# A two-helix minibinder against a Conexibacter TetR/AcrR regulator

The target was a TetR/AcrR family transcriptional regulator from Conexibacter.

Target sequence: MPDETQLFDAVARVMARQPGSSMQEIATAAGISRTTLHRAFGDRETLVETLTAHVLADCERAFDAAGIDHDDPQQAFDRLLDDALTLAKAYSLLFSEPHIHRVPRLVDEIAEQETRLARFFERGQRAGQFRPELPPQWLAYSVGAQLEAIWWAIEDGHVGARDAARLLRATILGGIAVRS

Starting binder: MKLSEEDREMLEFMRRRGAELVAAILSFAANFDDDDDDRRDAMRLAAIVFEHSQNRIRRFLERK

A model of the two together, with the target as the first chain:
């Protein structure tokens, strides 16, 4: 039996790269039997829900570690981007499977995380550290979209994992930095 | 027709998500100065996302 973290990562990666993969295809790509996969996760919908809950918890831990609720907005943003790979992986899974958006509990959890990020951007705008022209909810959405995009770029070999934080900073700061 | 209704829903989902990502990146790129290196990086990321989205759709169809 592979380490649980390794199993979660392998399955999530298959689902992101091959949308609509069957349980058999997922099992083959993860290097385990279909019976083992089914025993660990249940049916495909339960597997998707379990993985989604796992990556949402990763996002929550990253937001907590960054201090997005209370710390200096610039410093919190820098720490958030240092954890960019965790966030990028989470966002790529959240938008790889349409079933996630039919489960009310998961939709609510995603919305709560997005609201939390929007409040962070609003706090930075009020502190004069982020430009005020864009709505905070739009900033949260757009940053989430860029996190998903950078993961795709890493998986396709266009961007090295070590460059992810730098590239995200470059593309996001141009959109949120106060203009001189 | 080789595509089920479920397959068509997945294709539309993938197409829509790719378009949303490109739009989000381009909306941020519009805030850079025209000659900014970061604008060029953002435009390149948008192109990568578009290519990735097309490749996901192609691979999905090849599996069918």
């Amino acid at each position: 039996m592979p380490d649980e973290t390794q199993l979660f990562d392998a399955v999530a990666r298959v689902m992101a790269r091959q949308p609509g993969s069957s349980m058999q295809e997922i099992a083959t790509a993860a290097g385990i039997s279909r019976t083992t996969l089914h025993r660990a996760f249940g049916d495909r919908e339960t597997l998707v829900e379990t993985l989604t809950a796992h990556v949402l918890a990763d996002c929550e831990r990253a937001f907590d570690a960054a201090g997005i609720d209370h710390d200096d907005p610039q410093q919190a943003f820098d720490r958030l981007l240092d954890d960019a790979l965790t966030l990028a992986k989470a966002y790529s899974l959240l938008f790889s499977e349409p079933h996630i958006h039919r489960v009310p509990r998961l939709v609510d959890e995603i919305a709560e995380q997005e609201t939390r990020l929007a409040r962070f951007f609003e706090r930075g705008q009020r502190a004069g550290q982020f430009r005020p022209e864009l709505p905070p909810q739009w900033l949260a959405y757009s940053v989430g979209a860029q996190l998903e995009a950078i993961w795709w770029a890493i998986e396709d070999g266009h961007v090295g994992a070590r460059d992810a934080a730098r590239l995200l900073r470059a593309t996001i700061l141009g959109g949120i930095a106060v203009r001189s | 027709m080789k595509l089920s209704e479920e397959d068509r829903e997945m294709l539309e989902f993938m197409r829509r998500r790719g378009a949303e990502l490109v739009a989000a990146i381009l909306s941020f790129a519009a805030n850079f100065d025209d000659d900014d290196d970061d604008r060029r990086d953002a435009m390149r990321l948008a192109a990568i996302v578009f290519e990735h989205s097309q490749n996901r759709i192609r691979r999905f169809l090849e599996r069918k």

All structures and outcomes here were computed by structure prediction rather than measured in a laboratory.

## The turn between the helices

The first mutant was N31S+F32L. Binder N31, ending helix 1, had hydrogen-bonded to target R131, while F32 in the loop lay against target T171 and G174. The pair was predicted to weaken binding greatly, and the starting design remained the reference. No reliable pose emerged, so the loss could not be traced to either substitution.

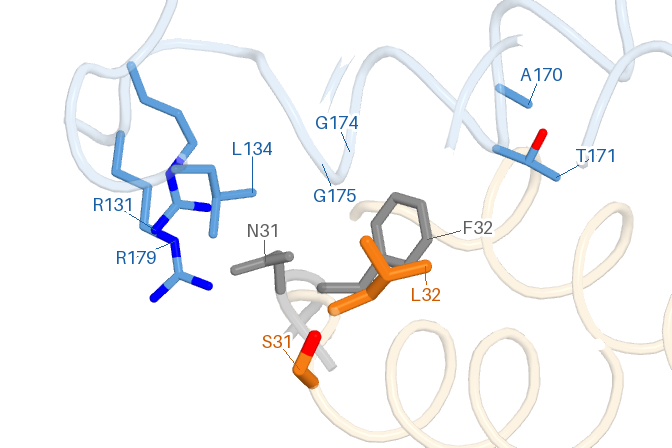
N31S+F32L overlaid on the earlier pose near target R131, T171 and G174, with old side chains gray, new ones orange and target residues blue. These views use one predicted model apiece and draw its polar contacts as dashes; the description keeps to bonds found in a majority of the models.

F32W+A47S changed the same phenylalanine and a helix 2 alanine that had no lasting target contact. This variant was a stronger predicted binder and became the reference. W32 still covered target T171 and G174, and binder N31 gained hydrogen bonds to the backbone of target G174 and G175. Glycines leave backbone exposed, which may suit a broad ring, although S47, still clear of the target, could have helped indirectly.

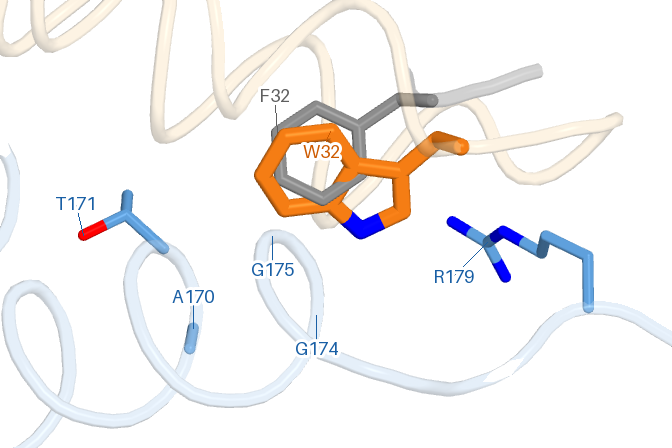
F32W beside target T171, G174 and G175.

## Around target W152

V49A+R56K altered helix 2, where V49 had touched target A149 and W152, and R56 target P19 and W152. The mutant was expected to bind less avidly than the reference. Both positions lost W152, as did binder L21, suggesting that the smaller side chains left this tryptophan poorly covered.

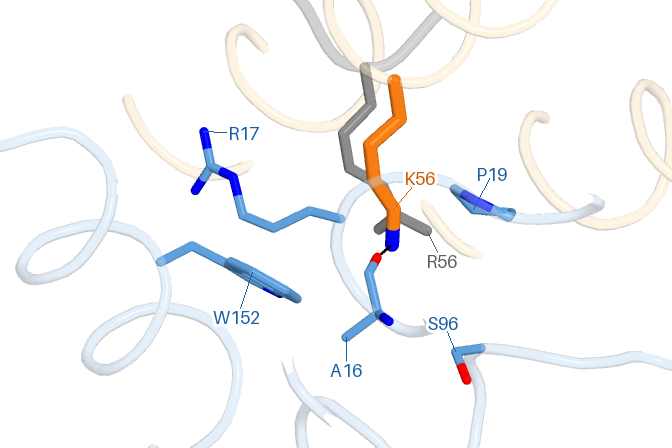
R56K near target P19 and W152.

L21V shortened a helix 1 leucine that had rested on target A145, E148 and W152. It had no clear effect on predicted binding and was not kept. Valine retained only A145, so the leucine's full reach appeared dispensable.

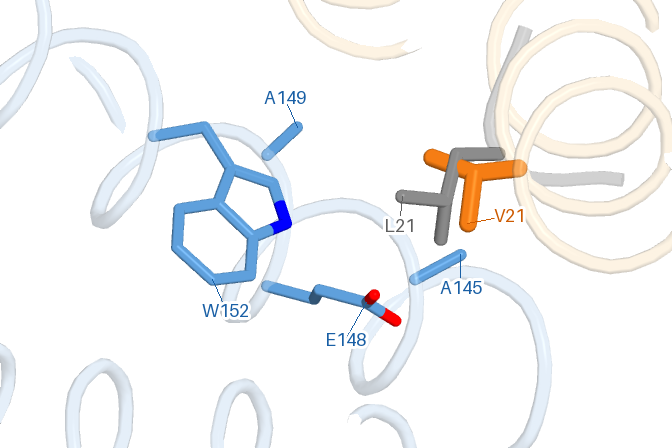
L21V facing target A145, E148 and W152.

## The flanks of the helices

F13Y+S27P changed helix 1, where F13 had lain along target F95 to P98 and S27 had hydrogen-bonded to target W138. The variant was a weaker binder than the reference in the model. Y13 gained hydrogen bonds to target H101 and the F95 backbone, but P27 lost the bond to W138. Proline also disrupts helical backbone bonding, making it the likelier, though unproven, cause.

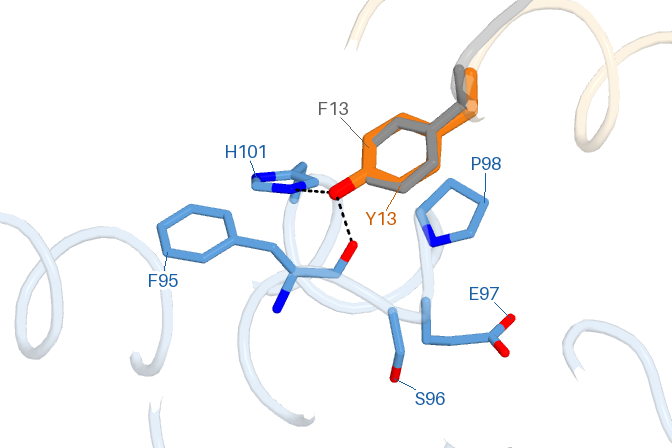
F13Y near target F95, P98 and H101.

I48W enlarged a helix 2 residue that had contacted target A153 and H158. The mutant was expected to bind more avidly and became the reference. Tryptophan kept those partners and reached target V159. As the only substitution, it accounted for the gain, probably by covering more nonpolar surface, even though some helix 1 contacts lapsed.

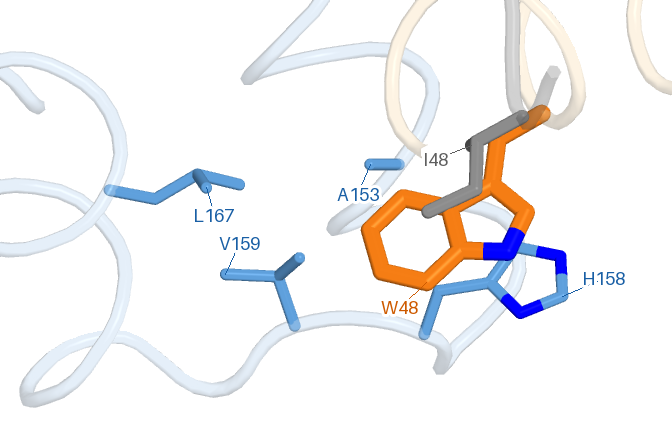
I48W beside target A153, H158 and V159.

In M10F+F60L, the helix 1 methionine had sat against target P19 and P98, while F60 on helix 2 only grazed P19. The pair weakened predicted binding. F10 added target G20 and E97, and L60 remained peripheral, but binder V49 and R56 both lost target W152. That loss may have outweighed the new packing.

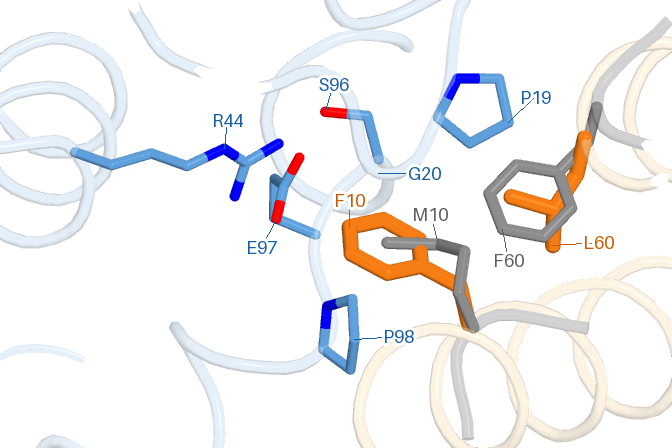
M10F+F60L around target P19, G20, E97 and P98.

## The face of the central target helix

I25M+R59E replaced a helix 1 isoleucine that had brushed target Q146 and A149, and a helix 2 arginine near the like charge of target R17. The variant was a far weaker predicted binder than the reference. M25 settled on target A145 and Q146, and E59 formed no salt bridge. Binder F28 lost target L139 and I176, and binder R56 lost W152, hinting at a wider disturbance in packing.

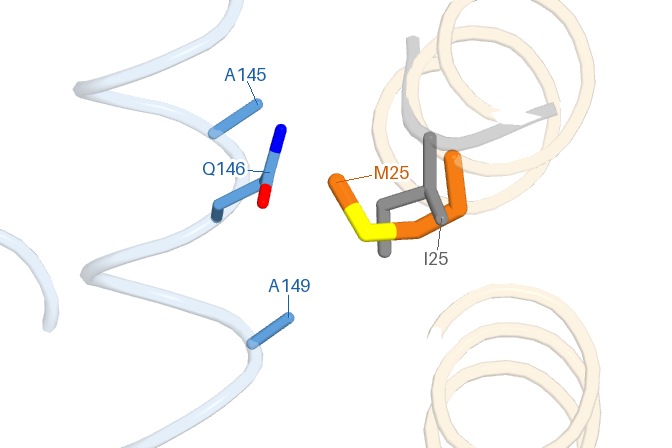
I25M facing target A145, Q146 and A149.

L21P+H52Q changed the leucine over target A145, E148 and W152, and a helix 2 histidine that had touched W152 and hydrogen-bonded to target D156. The mutant was expected to bind far less avidly than the reference. It had no dependable pose. A mid-helix proline could have distorted the binder, though losing the histidine may also have mattered.

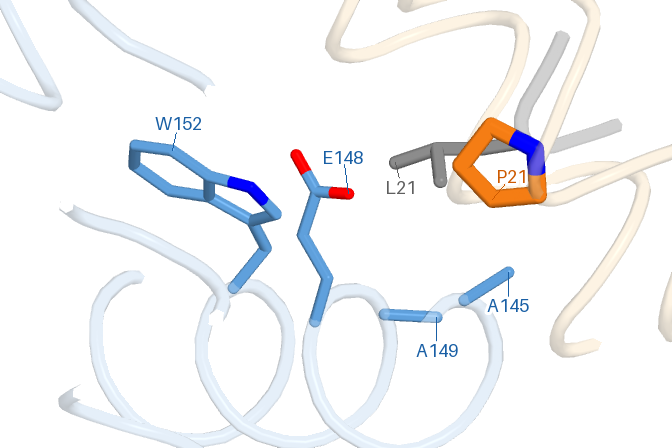
L21P near target A145, E148 and W152.

## Polar contacts along helix 1

E9D shortened a glutamate that had formed a salt bridge with target R102. It left predicted binding essentially unchanged and was not kept. Aspartate made no lasting contact, so this peripheral bridge probably contributed little.

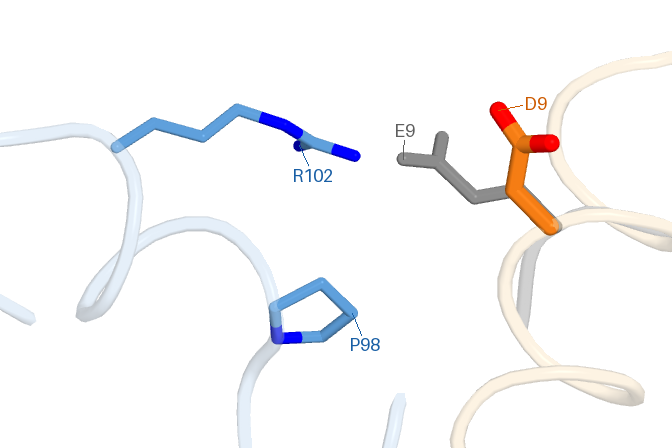
E9D near target P98 and R102.

In A24S+N31L, the alanine had touched target Y141, and the asparagine had contacted target L134 and made a backbone hydrogen bond with R131. The variant was a stronger computed binder and became the reference. S24 hydrogen-bonded to target S142 and Q146, while L31 kept the backbone bond and packed against E133, L134 and G175. A small hydroxyl among polar partners and a leucine beside a leucine both made chemical sense, but neither was tested alone.

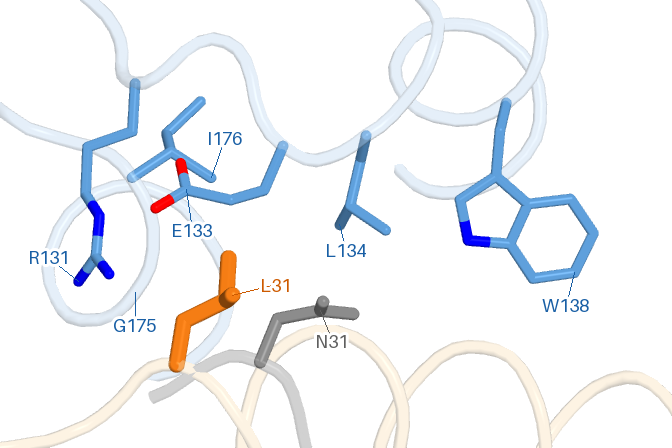
N31L among target R131, E133, L134 and G175.

E20R+L45F replaced a glutamate hydrogen-bonded to target Y141 and a helix 2 leucine seated on target A149 and I150. The mutant was expected to bind much less avidly than the reference. R20 retained the Y141 bond and F45 extended to target L167 and T171, but binder S24 lost its bonds to S142 and Q146. The larger ring may have wedged the surfaces apart, although the charge reversal could not be excluded.

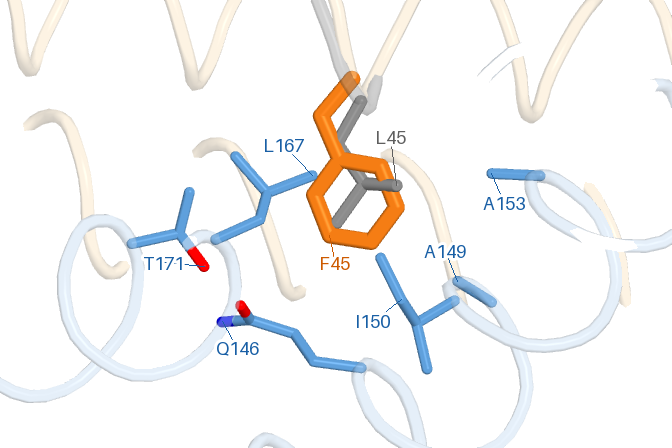
L45F against target A149, I150, L167 and T171.

## The two ends of the interface

M10Q+D41A removed the methionine on target P19 and P98, and a helix 2 aspartate that had touched target L167 and paired with R166. The substitutions made no clear difference to predicted binding and were not kept. Q10 contacted target P19, G20 and E97 and hydrogen-bonded to the S96 backbone, while A41 only skimmed A170. Either the salt bridge mattered little or the new contacts offset its loss.

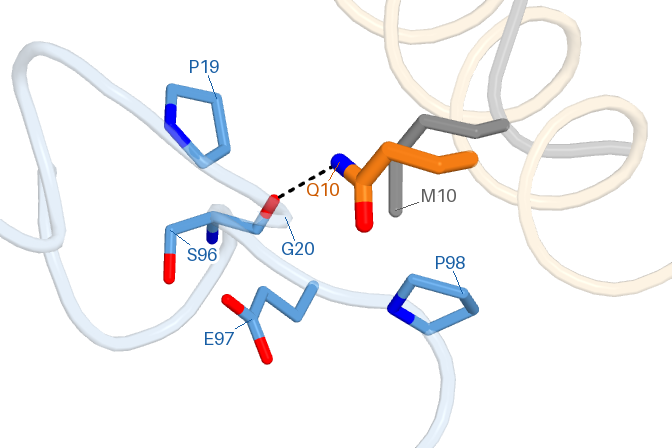
M10Q near target P19, S96 and E97.

M10Q+D38L combined the same change at position 10 with replacement of an aspartate that had touched target A170. This variant was a much weaker predicted binder than the reference. It could not be placed reliably on the target. Because Q10 had been tolerated alongside A41, suspicion fell on L38, perhaps because an acidic residue helps stabilize the start of helix 2.

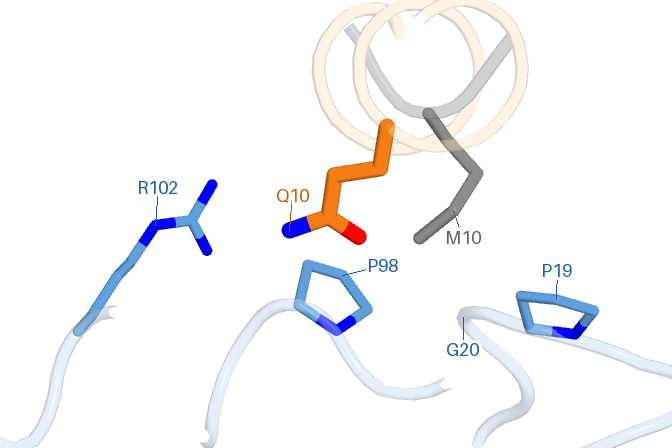
M10Q overlaid on the earlier pose near target P19 and P98.

M10W+R63Y again changed the methionine, along with a helix 2 arginine that had touched target Q18 and hydrogen-bonded to the P19 backbone. The mutant was expected to bind far less avidly than the reference. W10 added target G20 and E97, but Y63 kept only Q18, and binder R56 lost P19. Crowding near P19, the missing hydrogen bond or both could have been responsible.

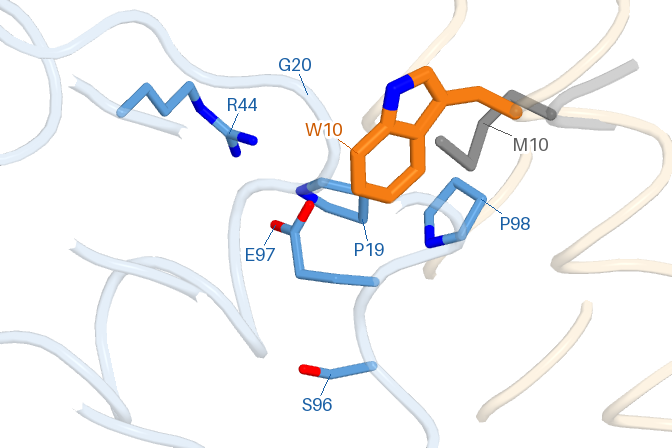
M10W beside target P19, G20, E97 and P98.

## The packing over target A149

L21G+V49I changed residues that had both rested on target A149 and W152, with L21 also touching A145 and E148. The pair sharply weakened predicted binding. G21 scarcely met A145, I49 kept only A149, and binder S24 lost its bonds to Q146. Since valine had sufficed at position 21, glycine may have removed too much bulk and helix stability, though I49 could have shared the blame.

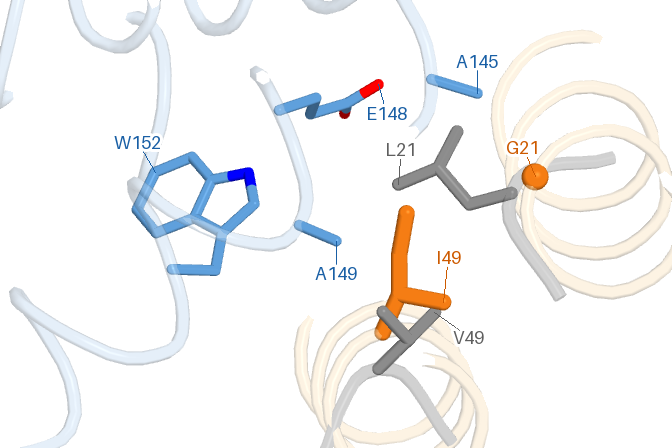
L21G+V49I facing target A145, E148, A149 and W152.

## What the target favored

The best design carried A24S+N31L+F32W+A47S+I48W. Its predicted binding was far better than that of the starting design, and its interface was modelled with confidence.

Final binder: MKLSEEDREMLEFMRRRGAELVASILSFAALWDDDDDDRRDAMRLASWVFEHSQNRIRRFLERK

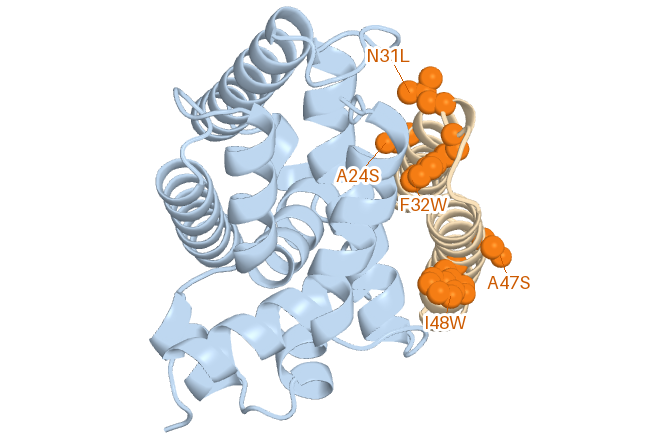
The final complex, with the target pale blue, the binder pale orange and the changed side chains as orange spheres.

The predictions favored a largely nonpolar binder face: an aliphatic residue at 21, with L45 and V49, over the target helix bearing A145, A149 and W152, and F28 against target L139, I172 and I176. Tryptophan at 48, beside target H158 and V159, was the only gain isolated to one substitution. With less certain individual credit, the predictions also favored tryptophan at 32 over target G174 and G175, leucine at 31 against target L134, and serine at 24 bonding to target S142 and Q146.

The best design retained binder R17 paired with target E148, H52 bonded to target D156, R56 on target W152 and R63 bonded to the target P19 backbone. The salt bridges from binder E9 and D41 appeared more expendable.

On the evidence of paired substitutions, the changes to avoid were proline or glycine within helix 1, aromatic bulk at 10 or 45, leucine at 38, and combinations that pulled helix 2 off target W152. Added local contacts often accompanied weaker predicted binding when packing or hydrogen bonds were lost elsewhere.